The starting design is a 73-residue helical minibinder that rests its first and third helices against a bacterial TIGR03668 family PPOX class F420-dependent oxidoreductase.

Target sequence: MEISAAVQHFIHSHVVARLATAGDDRQPHVIPFCYAFDGMSFYFVVDEKPKRQTGKPLKRIRNMLENPQVALVIDDYADDWSQLAYVMVRGEAAVVEDEEEYQRALGLLRDRYQQYHSMTLTFPHNAMIRITPRKVNAWGKIGESAGE

Starting design: MERPLTAEDFERFRSEIEEAKERGGLEGALETAQNIRKNLLKRLNEENYDVHPEIFSRVIKRWIKKFEEEIAQ

The binder's L5, A7, F10, H52, F56 and V59 gather around a target loop running from T122 to H125. Its Y49, V51 and E54 meet a target helix bearing I61, R62 and L65, while its R14, R58 and R62 face the target's acidic E97, D98 and E99.

All structures here are predicted, and every effect on binding is a model's judgment of the interface, not a measurement. Each variant is made from, and compared with, the parent sequence, meaning the best design up to that point.

What does R58W do in the binder's third helix?

Computed binding goes down sharply. The arginine lies against the target's E97, and with tryptophan the model cannot place the binder reliably. A flexible, positive side chain probably suits this acidic stretch better than a rigid, uncharged ring system.

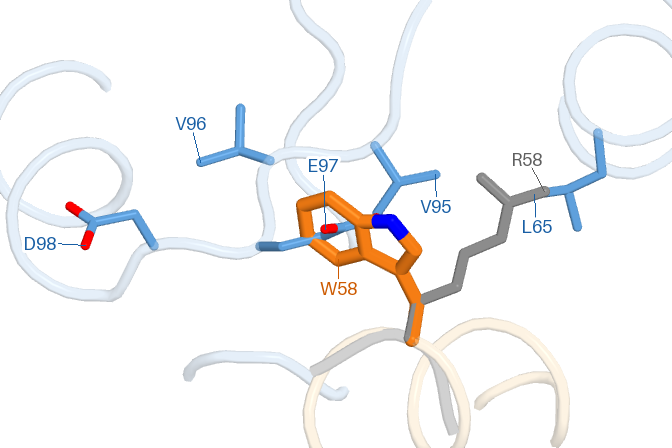
R58W laid onto the earlier design's pose near target L65, V95 and E97, with the old side chain gray, the new one orange and target residues blue. Here and below, any dashes link polar atoms that lie close in one sampled model; the discussion ignores those that don't recur across predictions.

How does A7L, in the first helix, fare?

It underperforms badly in silico. The alanine sits against the target's T122 and H125, whereas the leucine variant has no dependable pose. The helix may approach the loop too closely to fit more than a methyl group.

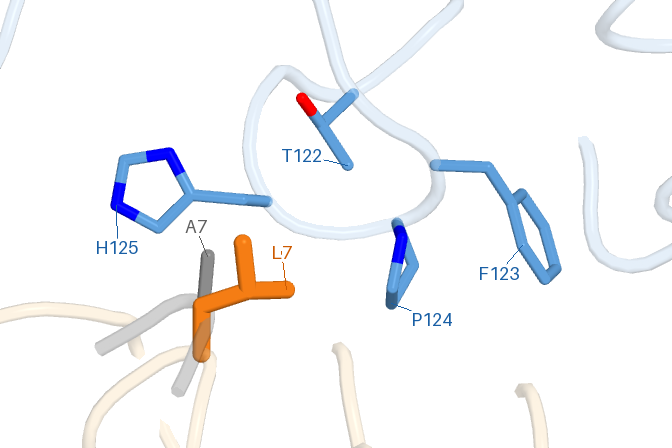
A7L beside the target's T122, F123, P124 and H125.

What happens when E11N and F56H are made together?

The variant is far less likely to bind, by the model. The binder's E11 only grazes target F123, and asparagine makes no lasting contact. H56 keeps touching target H125 and hydrogen-bonds to it, but gives up the phenylalanine's contact with P124. The binder's L5 also loses its backbone hydrogen bond to H125. New contacts from binder I55 to target P124 and binder R58 to target E97 apparently do not compensate, though neither mutation can be blamed alone.

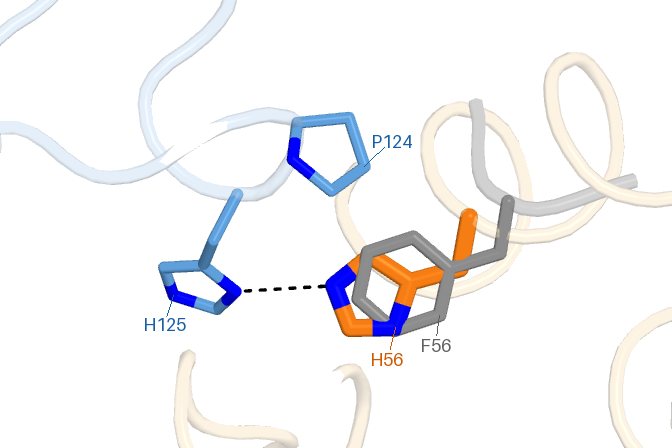
F56H with the target's P124 and H125.

And I55F, in the third helix?

Computed binding falls steeply. The isoleucine touches V95 on a target strand, and phenylalanine leaves the binder without a trustworthy placement. Both are hydrophobic, so the ring's size or shape is the likelier problem.

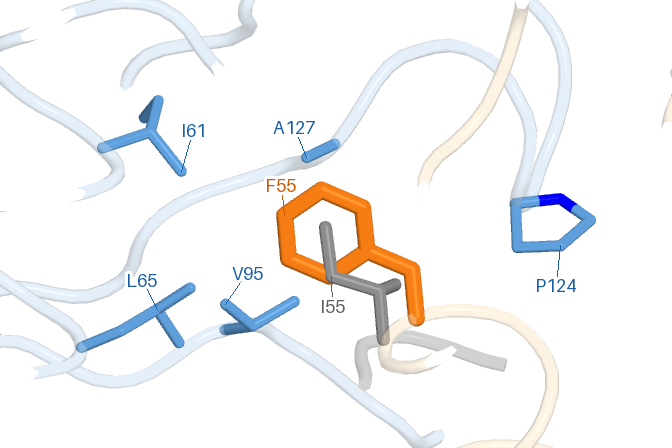
I55F among the target's I61, L65, V95, P124 and A127.

What comes of A7M?

This variant is much less likely to bind, by the model. No reliable pose replaces the alanine's fit against target T122 and H125. Methionine is unbranched and more flexible than leucine, so their shared result suggests a simple lack of room.

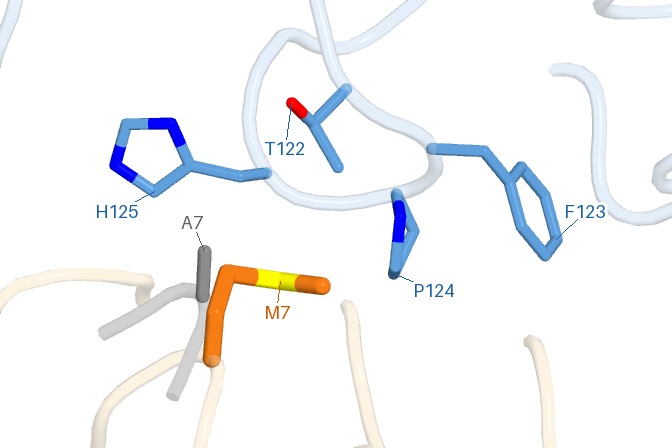
A7M next to the target loop from T122 to H125.

How does F56I compare with the parent sequence?

It underperforms by a wide margin in silico. The phenylalanine covers the target's P124 and H125, and with isoleucine the complex becomes uncertain. A broad, nonpolar aromatic face can lie against proline and histidine rings, which a short, branched side chain probably cannot match.

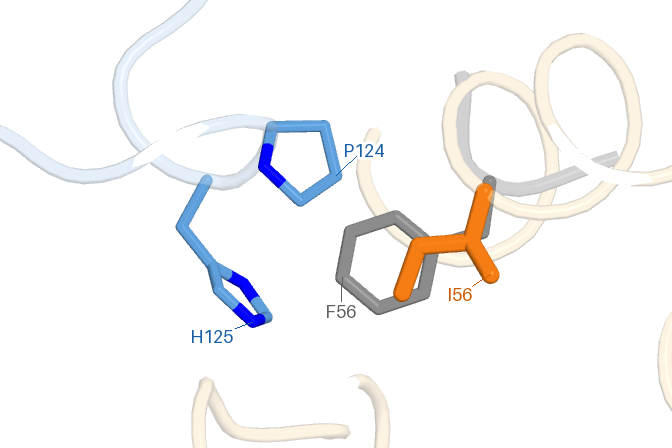
F56I alongside the target's P124 and H125.

What is the effect of F10W in the first helix?

Computed binding drops a long way. The phenylalanine rests on the target's P124, but the tryptophan variant finds no convincing pose. Being aromatic seems insufficient here, perhaps because the larger ring system crowds the loop.

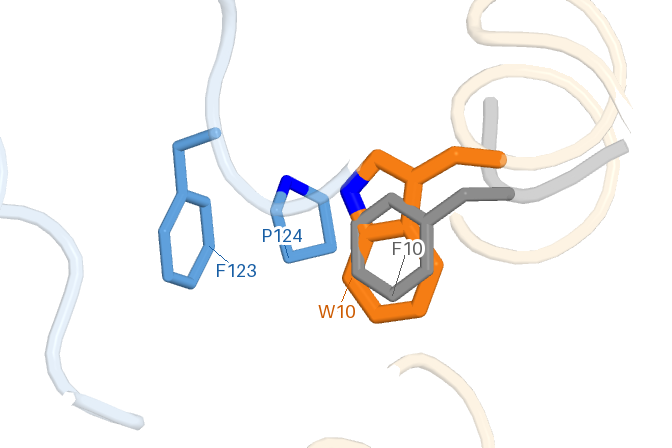
F10W near the target's F123 and P124.

Where does E54M leave the design?

It is less likely to bind, by the model. Methionine touches the target's L65 just as glutamate does, while the binder's Y49 loses contact with the target's R62. A greasier neighbor might seem to suit a leucine, but it gains no new partner.

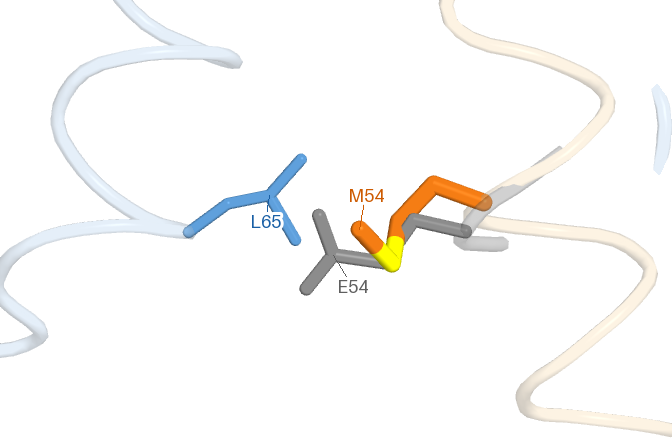
E54M beside the target's L65.

What about E54W at the same position?

It also underperforms in silico. Tryptophan keeps target L65 and reaches V95, and the binder's R58 gains a salt bridge to target E97. Yet binder Y49 again parts from target R62. That shared loss may matter, as may removing a negative charge near this arginine.

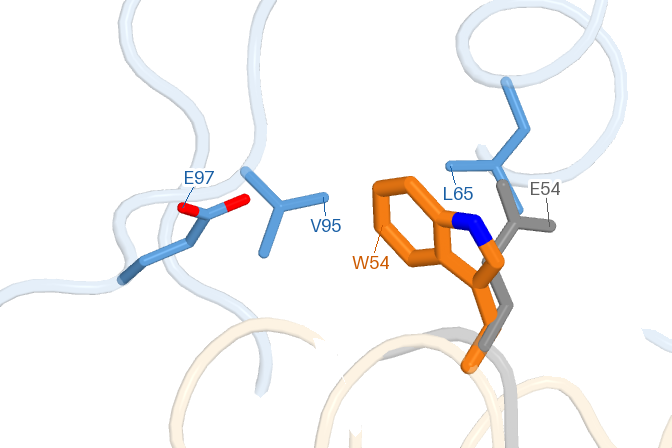
E54W with the target's L65, V95 and E97.

What follows from R62H in the binder's third helix?

Computed binding goes up. Histidine stays against the target's E97 and D98 but lacks the arginine's salt bridge to D98, and the binder's V59 stops touching E97. These contacts do not explain the gain, although they suggest that the salt bridge is dispensable. R62H joins the parent sequence.

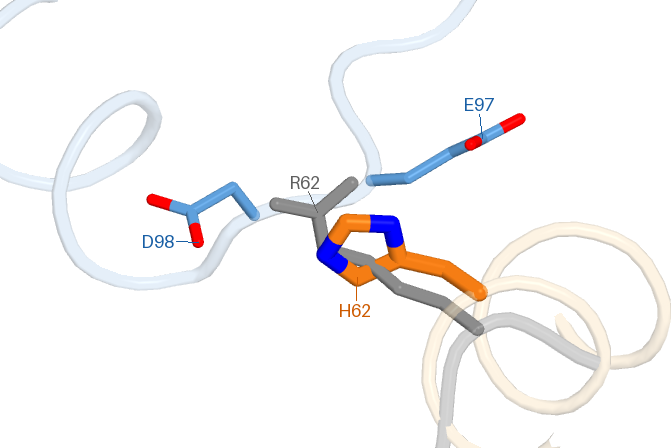
The binder's R62H facing the target's E97 and D98.

How does the model judge E54D?

The variant is far less likely to bind, by the model. Aspartate keeps the charge but is one carbon shorter, and it only brushes the target's L65. The binder's L5 loses its hydrogen bond to target H125, its A7 leaves T122, and its V51 trades I61 for H125, while its H52 picks up L65. Such scattered changes suggest that the whole binder shifts.

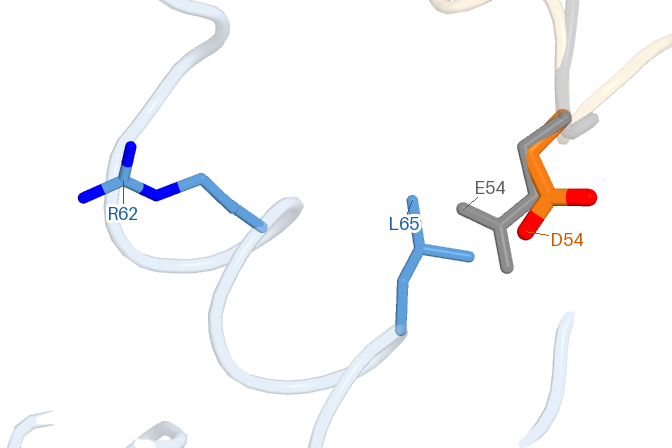
E54D near the target's R62 and L65.

What does L5Y do in the loop before the first helix?

Computed binding goes down heavily. The leucine's hydrogen bond to target H125 is made through the backbone, which tyrosine could also offer, yet no credible pose emerges. The contacts give no reason, though the side chain may help position this loop.

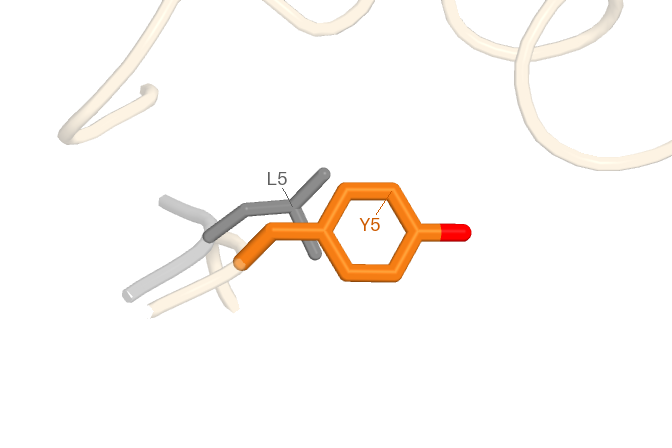
L5Y, with no target residue close enough to be drawn.

How do H52Y and P53A fare as a pair in the third helix?

They outperform the parent sequence in silico. Tyrosine stays against the target's H125 without the histidine's hydrogen bonds to that residue, and neither proline nor alanine at binder position 53 holds a target contact. The binder's I55 gains target P124, while its V51 lets go of I61 and L65. A larger ring may suit H125, or alanine may alter the start of the helix, but the credit cannot be divided. Both mutations are carried forward.

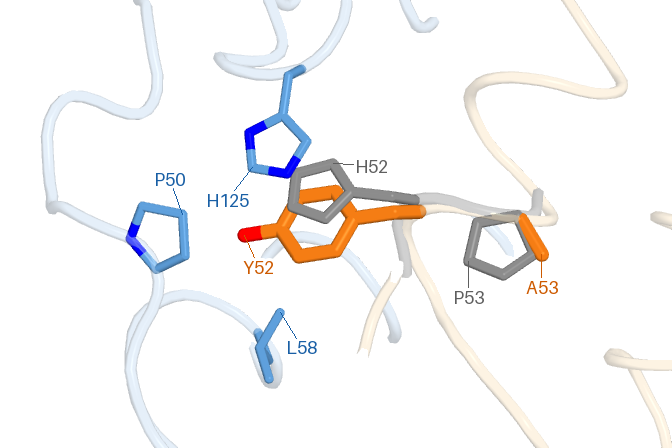
H52Y and P53A, shown with the target's P50, L58 and H125.

What happens when E54D is combined with E69A?

Computed binding is about unchanged, and the parent sequence stays. This time aspartate maintains the glutamate's contact with target L65, and binder position 69 stays clear of the target before and after. The contrast with E54D alone could come from E69A or from the inherited H52Y and P53A, so the cost of shortening this side chain appears to depend on context.

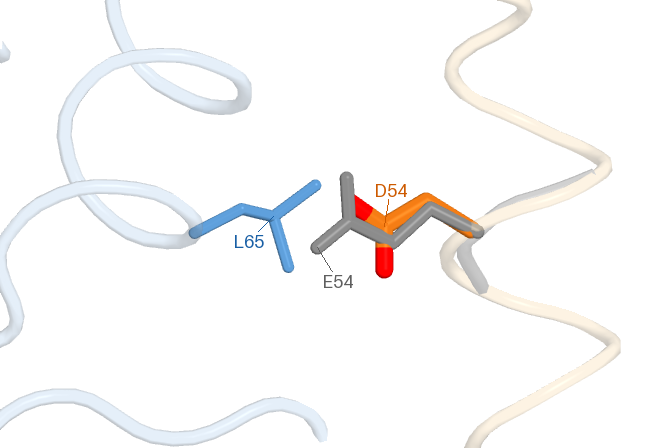
E54D against the target's L65.

What does E22A change in the first helix?

The variant performs on a par with the parent sequence in silico and is not kept. Neither glutamate nor alanine has a stable target contact here, which probably explains why removing the charge matters so little.

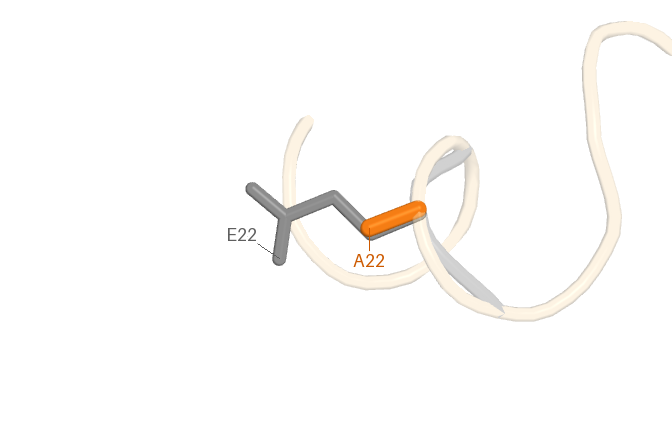
E22A, with no target residue near enough to appear.

And T32V, in the second helix?

It is about as likely to bind, by the model, and the parent sequence stands. Valine swaps a hydroxyl for a methyl in a side chain of similar shape, and neither residue engages the target.

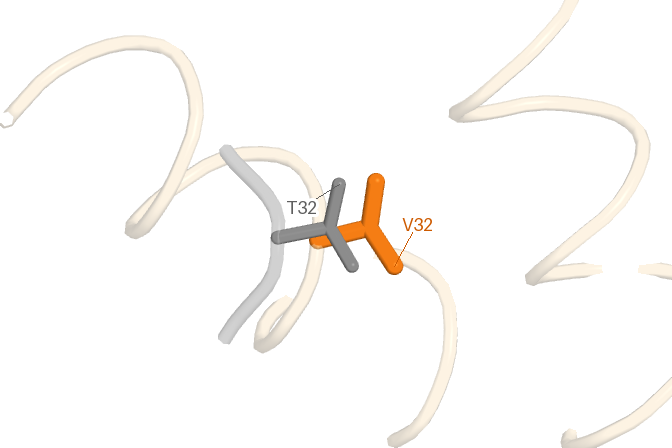
T32V, with no target residue within drawing range.

What results from Y49W together with F56L?

Computed binding goes far down. In the loop before the third helix, tryptophan keeps the tyrosine's contact with target R62 and adds P57 and L65. Leucine, however, scarcely reaches target P124 and loses H125. The binder's L5 hydrogen bond to H125 and its A7 contact with T122 disappear, its I55 moves from P124 to V95, and its H62 gains a hydrogen bond to D98. A loosened hold on the target loop would fit the other results at position 56, but the two mutations are not separated.

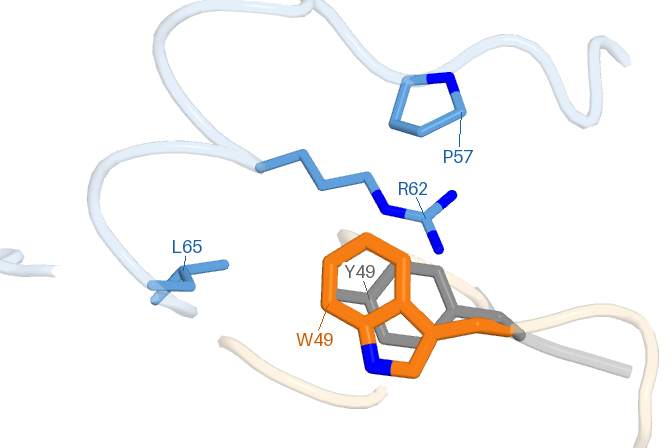
Y49W with the target's P57, R62 and L65.

Which design comes out best overall?

It is the one carrying H52Y, P53A and R62H. It far outperforms the starting design in silico, and its interface is predicted with confidence.

Final design: MERPLTAEDFERFRSEIEEAKERGGLEGALETAQNIRKNLLKRLNEENYDVYAEIFSRVIKHWIKKFEEEIAQ

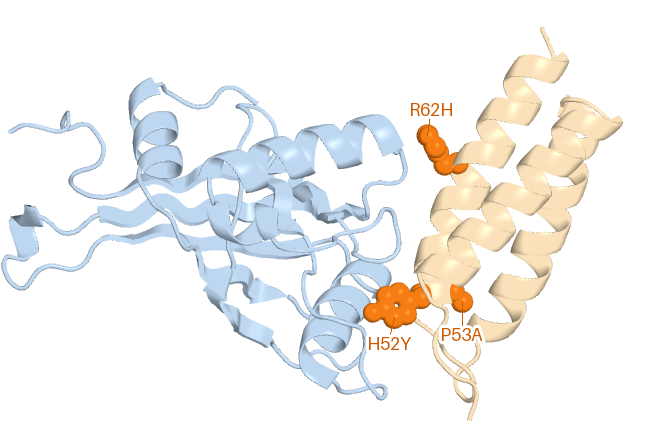
The whole final complex, with the target pale blue, the binder pale orange and the side chains that differ from the start as orange spheres.

What does this target want from a binder?

Above all, the predictions favor a close, largely nonpolar fit around the target's T122 to H125 loop. On the binder, that means a small A7 against T122 and H125, phenylalanines at 10 and 56 against P124, and compact aliphatic side chains at I55 and V59. The binder's L5 supplies a backbone hydrogen bond to H125, and its Y52, favored together with A53, lies against the same residue.

Around this core, the predictions favor binder Y49 against target R62 and an acidic residue at binder position 54 beside L65, with glutamate safer than aspartate. Along the target's acidic stretch, the binder keeps R14 in an untested salt bridge with E99 and R58 against E97, while histidine is preferred to arginine at its position 62.

The modelled results argue against the bulkier side chains tried at binder positions 5, 7, 10, 55 and 58, against replacing F56, and against large hydrophobic residues at 54. They also warn against trusting an added hydrogen bond or salt bridge, since variants that gain one can still lose computed binding.